Q: A glutamate sits on a strand of this Rhs family protein from Pseudomonadota, in a site mixing acidic and hydrophobic side chains. The binder is a nanobody, and both chains are numbered sequentially.

Target: MCDHRALYNHIQSMVMSTAETITRYFVTYSGVKLPFKLVNELGDSELDNRNTFFRGYFDAEGRLTGFDKMVYGELELAHRYTYHANGALQHAEITDADDELTVLDFDETGQPA

Starting nanobody: EVQLVESGGGLVQPGGSLRLSCAASGFTFSEYAMSWVRQAPGKGLEWIGRITKSSKTKYNPSLESLVTISRDNSKNTLYLQMNSLRAEDTATYYCARADPLFGSFEGNYDYWGQGTTVTVSS

The predicted pose of the binder on its target:
């Protein structure tokens, strides 16, 4: 692992230039179908005394690309989403508290692929 | 069909102990996280804790010293051991199967038992 200053600055620049993800925090979610919708957005100071919150990731168009459900400082559940060009959910990856992955795929009409 | 049946409730004195069971059928029990939830008379639901498929436990911090959740996958049975019971622990106790999409901590549960009632009274 190289800790040379030039490499460090390069890595930081790549992270910032490729990190088009907007991170927002929420109390909970709504919905019974994927993708979930996160609700009751939290401000910076509202996280300190919560045992459960959702850390949502959004693309530049405002679509939810995934979230982390945080419980007592630990990751309890993670979703990651990819969308078809028409906006329909294409791919969902769900990681549980045992780090086990479930993958779901959908066609452009919303049917399982 | 999925079924969850709680048992082991009853009358117990303060300071006593009780073990509740939840018999599961109609699904592959070992592939699901499970939770215990309770409801005191006139109160809302209170999450007690969950156990994952690999038997990792997490508890409501206010109850952690009083309860232990375990599972026996060979018997399709979930357990709740309760110790040092108090009058405030009087409630109906439910087991619930976690929906994998929502997680097991305070999430939506897709199936619930009918509950078993515990009364703590001298």
């Amino acid at each position: 692992m190289c800790d040379h200053r030039a490499l460090y600055n390069h890595i930081q620049s790549m992270v910032m230039s490729t990190a088009e993800t907007i991170t927002r925090y929420f109390v909970t979610y709504s919905g019974v179908k994927l993708p979930f919708k996160l609700v009751n957005e939290l401000g910076d100071s509202e996280l300190d005394n919560r045992n459960t919150f959702f850390r949502g990731y959004f693309d530049a168009e405002g679509r939810l690309t995934g979230f982390d459900k945080m419980v007592y400082g630990e990751l309890e559940l993670a979703h990651r989403y990819t969308y078809h060009a028409n906006g329909a959910l294409q791919h969902a990856e769900i990681t549980d508290a045992d780090d086990e992955l479930t993958v779901l795929d959908f066609d452009e009409t919303g049917q399982p692929a | 069909e999925v079924q969850l049946v709680e048992s082991g409730g009853g009358l117990v004195q303060p300071g006593g102990s009780l073990r509740l069971s939840c018999a599961a059928s109609g699904f592959t029990f070992s592939e699901y996280a499970m939770s215990w939830v309770r409801q005191a008379p006139g109160k809302g639901l209170e999450w007690i804790g969950r156990i994952t498929k690999s038997s990792k436990t997490k508890y409501n911090p206010s109850l952690e010293s009083l309860v232990t959740i375990s599972r026996d996958n060979s018997k399709n049975t979930l357990y709740l051991q309760m110790n040092s019971l108090r009058a405030e622990d009087t409630a109906t106790y439910y087991c619930a199967r976690a929906d994998p999409l929502f997680g097991s901590f305070e999430g939506n549960y897709d199936y619930w038992g009918q509950g078993t009632t515990v009364t703590v009274s001298s």

How do they meet?

A: That glutamate, target E76, pairs with binder R50 and K58 in CDR2, while CDR3 lies against target Y29, F36 and V71. All structures and effects on binding here come from a model, with no assay behind them. Each trial alters the working design, the best so far, and only improvements carry forward.

Q: Binder K53 forms salt bridges with target D96 and E100, and P100 grazes target L77. Do K53H and P100I leave the target bound more firmly?

A: No, less firmly, by prediction. No reliable pose emerges, but mostly neutral histidine probably serves those acids poorly.

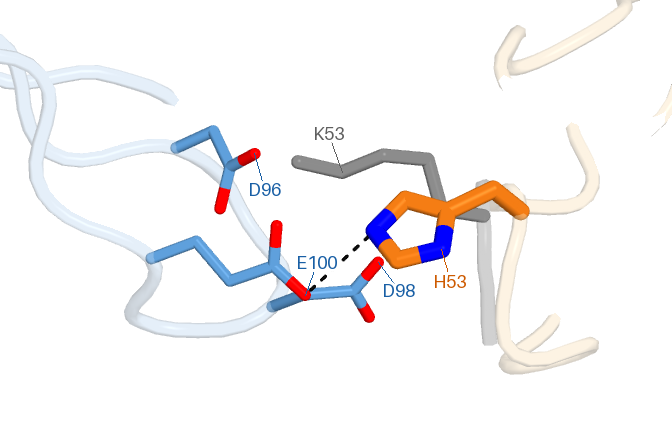
K53H is shown with the old side chain gray, the new one orange, and target D96, D98 and E100 blue. Each close-up shows one of several predicted models, with close polar atoms joined by dashes; the discussion ignores those that don't recur across predictions.

Q: Binder K58 pairs with target E74 and E76, and G103 brushes target L77. What do K58F and G103D do to complex formation?

A: It is predicted to be strongly disfavoured. The geometry is uncertain, though losing a positive charge and adding a negative one plausibly hurts on this acidic surface.

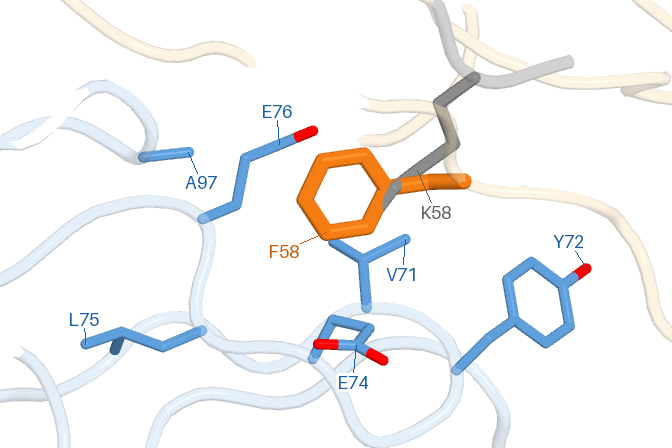
K58F is shown near target Y72, E74 and E76.

Q: Binder R50 and S104 meet target E76 through a salt bridge and a hydrogen bond, respectively. Is binding increased, decreased or unchanged by R50L with S104D?

A: Predicted binding is greatly decreased, with no dependable pose. Target E76 may face repulsion where it had a partner.

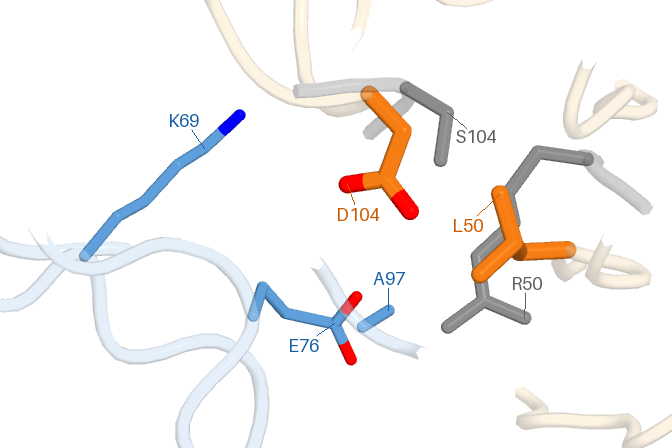
R50L and S104D appear beside target K69 and E76.

Q: Binder S54 hydrogen-bonds to target D98, and F102 rests against target Y29 and F36. Do S54L and F102L tighten or loosen the modelled complex?

A: They tighten it, and both enter the working design. L54 lies against target D98, keeping its backbone hydrogen bond, while L102 retains phenylalanine's partners. Better packing at either position could be responsible.

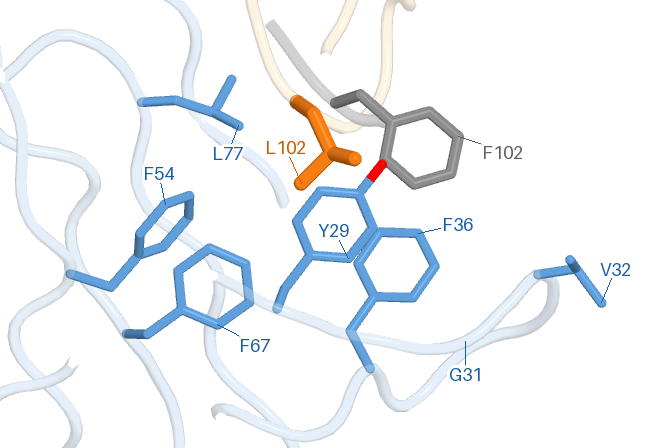
F102L is shown among target Y29, F36 and L77.

Q: Binder R50 pairs with target E76, and K58 with target E74 and E76. Is the target held more firmly with R50N and K58H?

A: No, far less firmly in the model. N50 hardly reaches target E76, and H58 offers a hydrogen bond to target E74. Neutral polar groups apparently cannot substitute for the salt bridges.

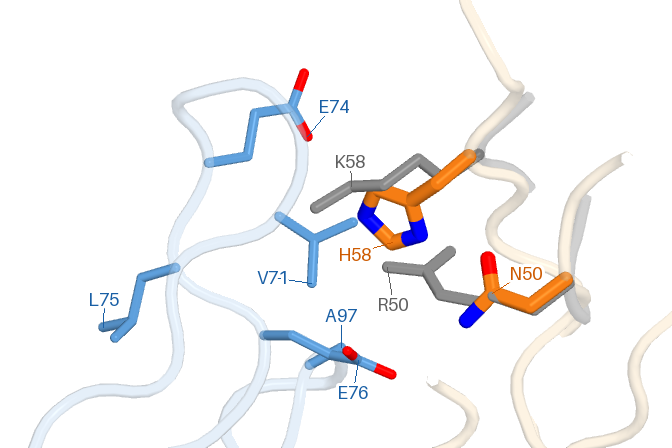
R50N and K58H appear near target E74 and E76.

Q: Binder F105 lies against target N51, T52 and V71. What is predicted for F105E together with R50N, which again replaces a partner of target E76?

A: Complex formation is strongly disfavoured. E105 hydrogen-bonds to target T52, but the salt bridges from binder 50 to target E76 and binder K58 to target E74 disappear, probably outweighing that gain.

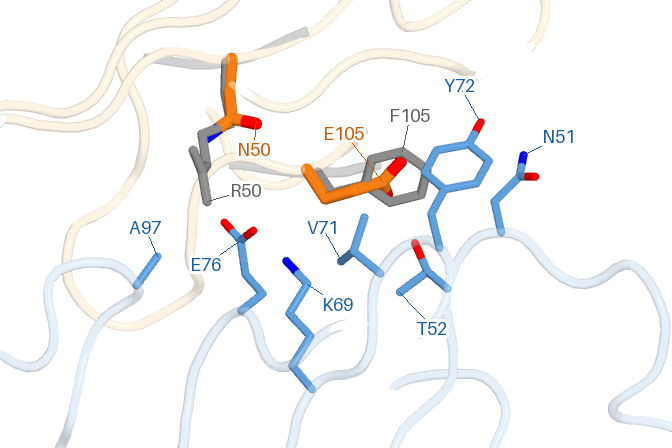
F105E and R50N are shown with target T52, V71 and E76.

Q: Binder T52 hydrogen-bonds to target D98, and F105 still covers target V71. How would you classify binding with T52N and F105Y?

A: Sharply decreased, the model says. Both replacements look mild, and without a trustworthy pose the contacts offer no explanation.

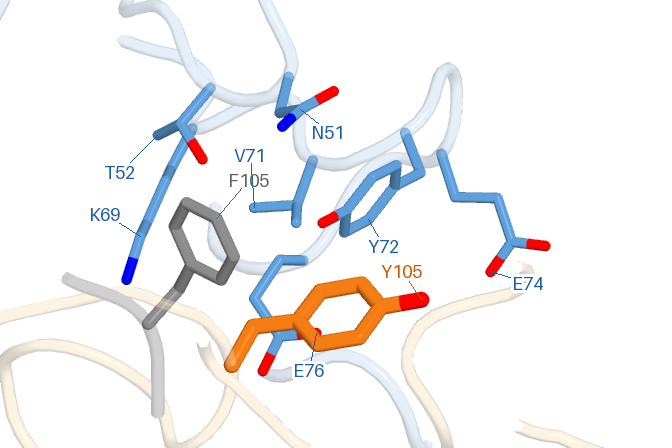
F105Y appears beside target N51, T52 and V71.

Q: Binder K53 bridges target D96 and E100, while N108 hydrogen-bonds to target K69. Do K53H and N108I tighten or loosen the complex?

A: They loosen the computed complex. I108 settles against target Y29 and K69, but H53 keeps only a hydrogen bond to target E100, and binder L54 loses its backbone bond to target D98. The missing charge again seems costly.

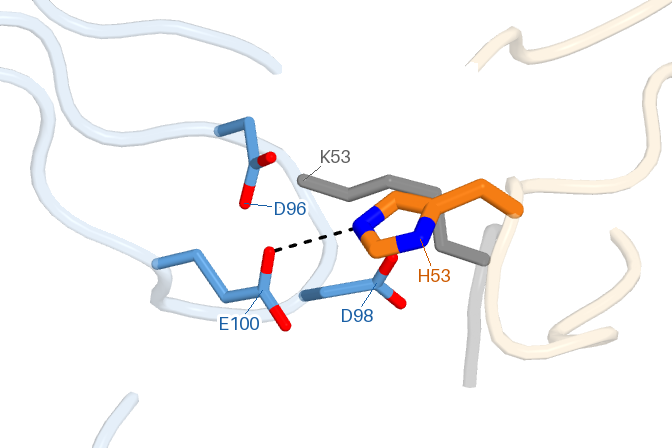
K53H is shown facing target D96, D98 and E100.

Q: Binder R50 pairs with target E76, and L54 leans on target D98. Do R50I and L54Y give a firmer hold?

A: No, a much weaker one is expected, and the pose is unresolved. Losing arginine is the likely cause, though tyrosine's bulk may contribute.

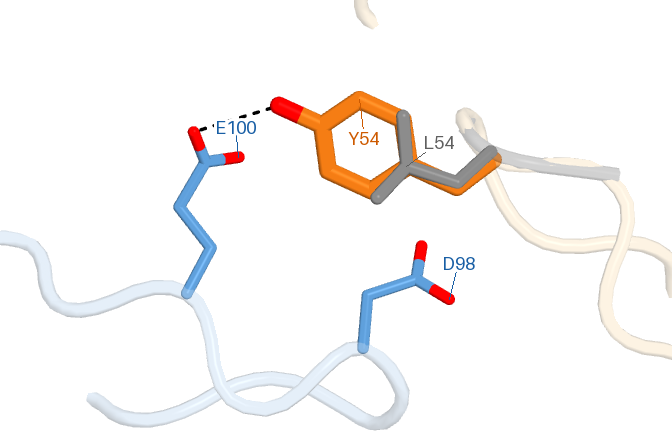
L54Y appears near target D98 and E100.

Q: Binder K56 touches target D98 and pairs with target D99, while G103 skims target K69 and L77. What is the prediction for K56H with G103D?

A: Complex formation is disfavoured. H56 hydrogen-bonds to target D98 but loses the salt bridge, and D103 brings an acid near target E76. Either could worsen the charge match.

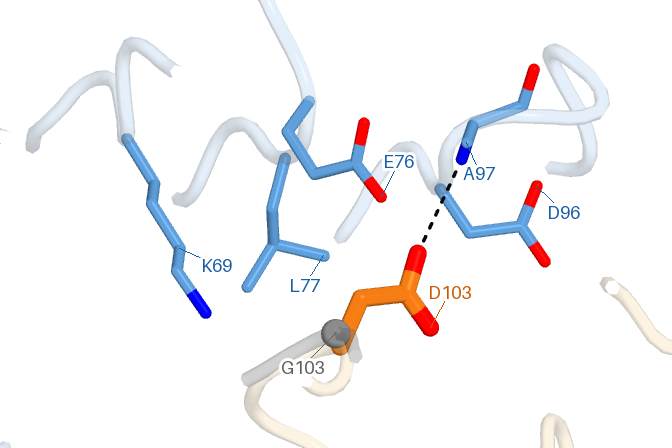
G103D is shown with target K69, E76 and L77.

Q: Binder L102 contacts target Y29 and F36, and F105 contacts target N51, T52 and V71. Do L102D and F105G increase binding, decrease it or leave it unchanged?

A: They increase predicted binding and join the working design. D102 hydrogen-bonds to target Y29 and forms a salt bridge with target K69. G105 makes little contact, but binder S104 gains a backbone bond to target K69, and binder E106 bonds to target T52. Glycine may let the loop settle differently.

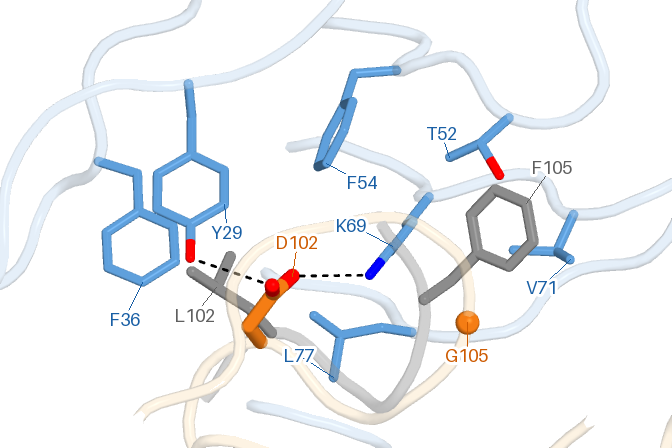
L102D and F105G appear among target Y29, T52, K69 and V71.

Q: Binder L54 rests on target D98, and N108 hydrogen-bonds to target Y29. Is the modelled complex tighter or looser with L54S and N108D?

A: Looser. S54 trades packing for another hydrogen bond to target D98, and D108 nearly loses touch with target Y29. Either loss might explain it.

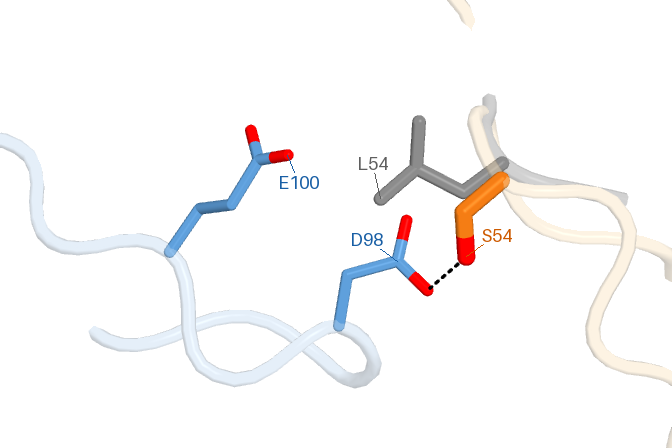
L54S is shown beside target D98 and E100.

Q: Binder K58 bridges target E74 and E76, and L101 nestles against target L34 and F36. Is the target bound more firmly with K58M and L101D?

A: No, far less firmly by prediction, with no convincing pose. Removing the charge beside two glutamates and putting an acid on a hydrophobic patch could both hurt.

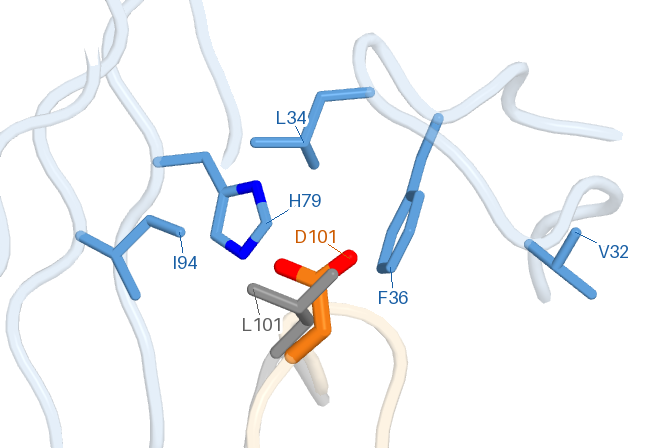
L101D, laid onto the earlier design's pose, appears near target L34, F36 and H79.

Q: Binder L54 contacts target D98, and K58 has those same glutamate partners. How do L54T and K58R affect complex formation?

A: It is predicted to be about unaffected, so the working design stays. R58 keeps both salt bridges, and T54 both touches and hydrogen-bonds to target D98, apparently preserving the useful chemistry.

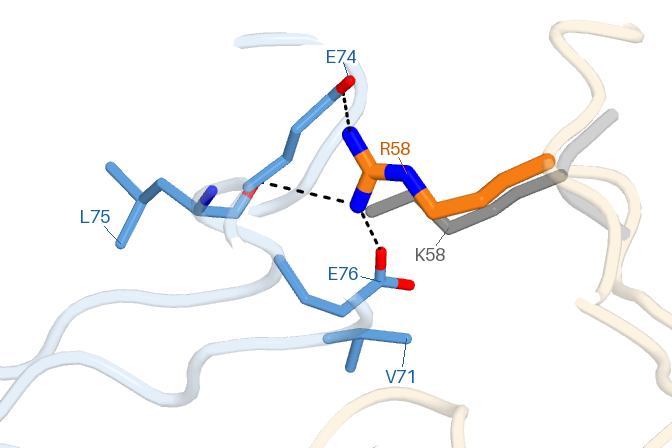
K58R is shown with target V71, E74 and E76.

Q: Binder K56 now contacts target A97 and D98, while D102 engages target Y29 and K69. How is binding classed with K56R and D102L?

A: Increased in the model, and the working design takes both. R56 forms salt bridges with target D98 and D99, while L102 again lies against target Y29 and F36. The gain could come from charge pairing, hydrophobic packing or both.

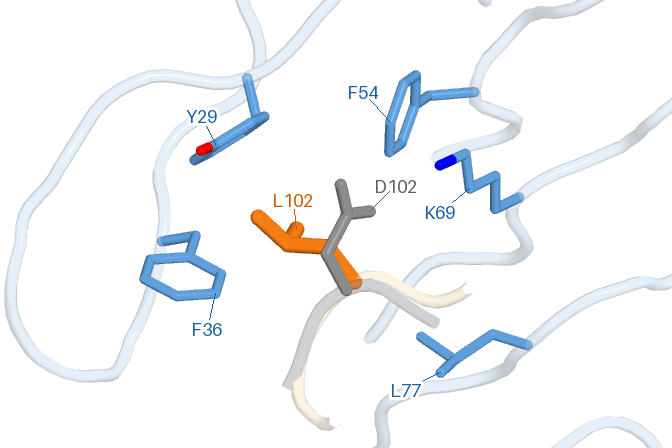
D102L appears among target Y29, F36 and K69.

Q: Binder R56 pairs with target D98 and D99, and K58 with target E74 and E76. Do R56E and K58L tighten or loosen the computed complex?

A: They loosen it greatly. E56 scarcely meets target D98, and L58 only rests against target V71 and E74. Packing seems unable to make up for the lost salt bridges.

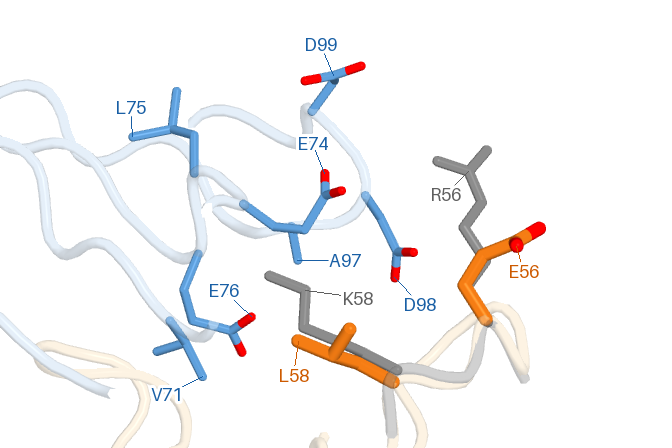
R56E and K58L are shown near target E74, E76, D98 and D99.

Q: Starting from those same salt bridges, do R56K and K58R hold the target more firmly?

A: No, about as firmly by prediction, and neither is kept. R58 pairs with target E76 and bonds to the backbone of target L75, while K56 only grazes the target's acidic loop. The bridges from binder 56 may be dispensable, or R58 may compensate.

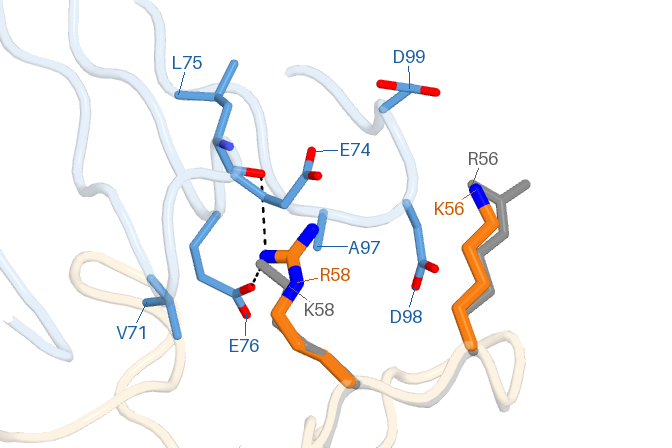
R56K and K58R appear with target L75, E76, D98 and D99.

Q: Binder Y59 brushes target Y72, and S104 makes a backbone hydrogen bond to target K69. What is predicted for Y59I with S104R?

A: Complex formation is heavily disfavoured. No clear pose is available to explain it, though arginine may be too large for serine's place, even near acids.

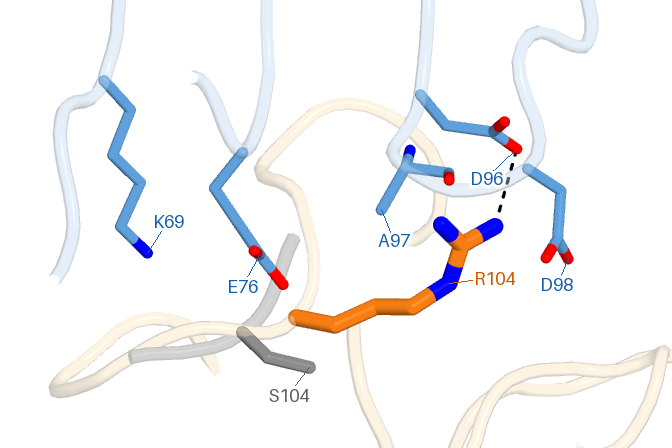
S104R is shown near target K69, E76 and D96.

Q: Binder L101 touches target F36 and has a backbone bond to target H79, as S104 does to target K69. Does binding rise, fall or hold with L101Y and S104E?

A: Computed binding falls steeply. Y101 lies against target I94 instead, E104 finds no lasting partner, and both backbone bonds vanish. The larger side chains probably displace CDR3.

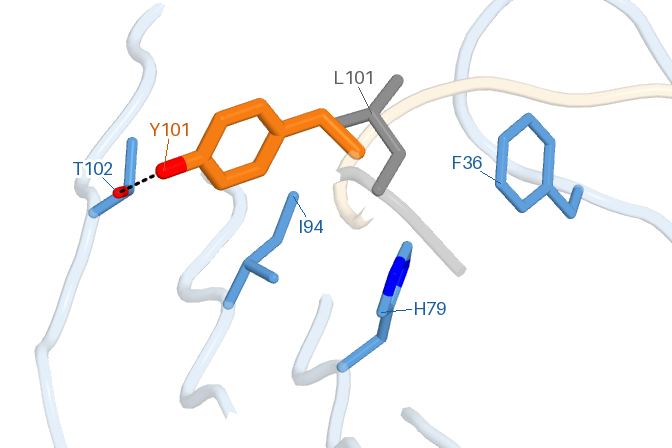
L101Y appears beside target F36, H79 and I94.

Q: Which design ranks best overall?

A: The one carrying S54L, K56R, F102L and F105G. It is predicted to bind far better than the start, with a confidently modelled interface.

Its sequence: EVQLVESGGGLVQPGGSLRLSCAASGFTFSEYAMSWVRQAPGKGLEWIGRITKLSRTKYNPSLESLVTISRDNSKNTLYLQMNSLRAEDTATYYCARADPLLGSGEGNYDYWGQGTTVTVSS

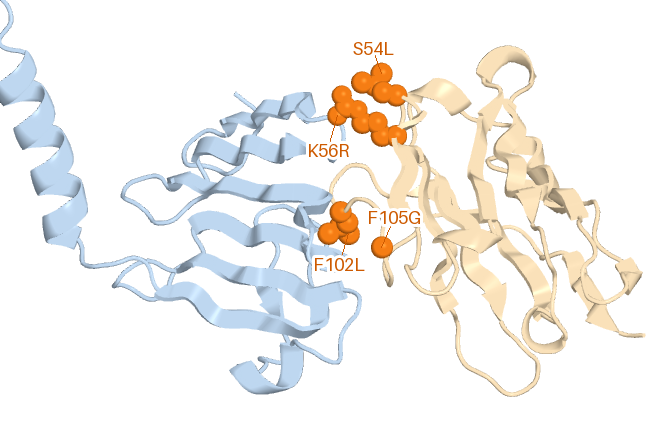
The whole final complex shows the target pale blue, the binder pale orange, and side chains differing from the start as orange spheres.

Q: What does this target want from a binder?

A: The predictions favour a positive CDR2: R50 against target E76, K53 against target D96 and E100, and lysine or arginine at binder 56 and 58. Binder T52 and L54 hold target D98, with threonine apparently tolerated at 54.

In CDR3, they favour leucines at 101 and 102 by the target's aromatic patch, backbone bonds to target H79 and K69, small residues at 103 to 105, and N108 against target Y29. Aspartate at 102 also appears workable beside target K69.

Since replacements come in pairs, each single preference is an inference. Overall, the predictions argue against stripping positive charge from CDR2, adding an acid at binder 103, or putting acidic or bulkier side chains at binder 101 and 104.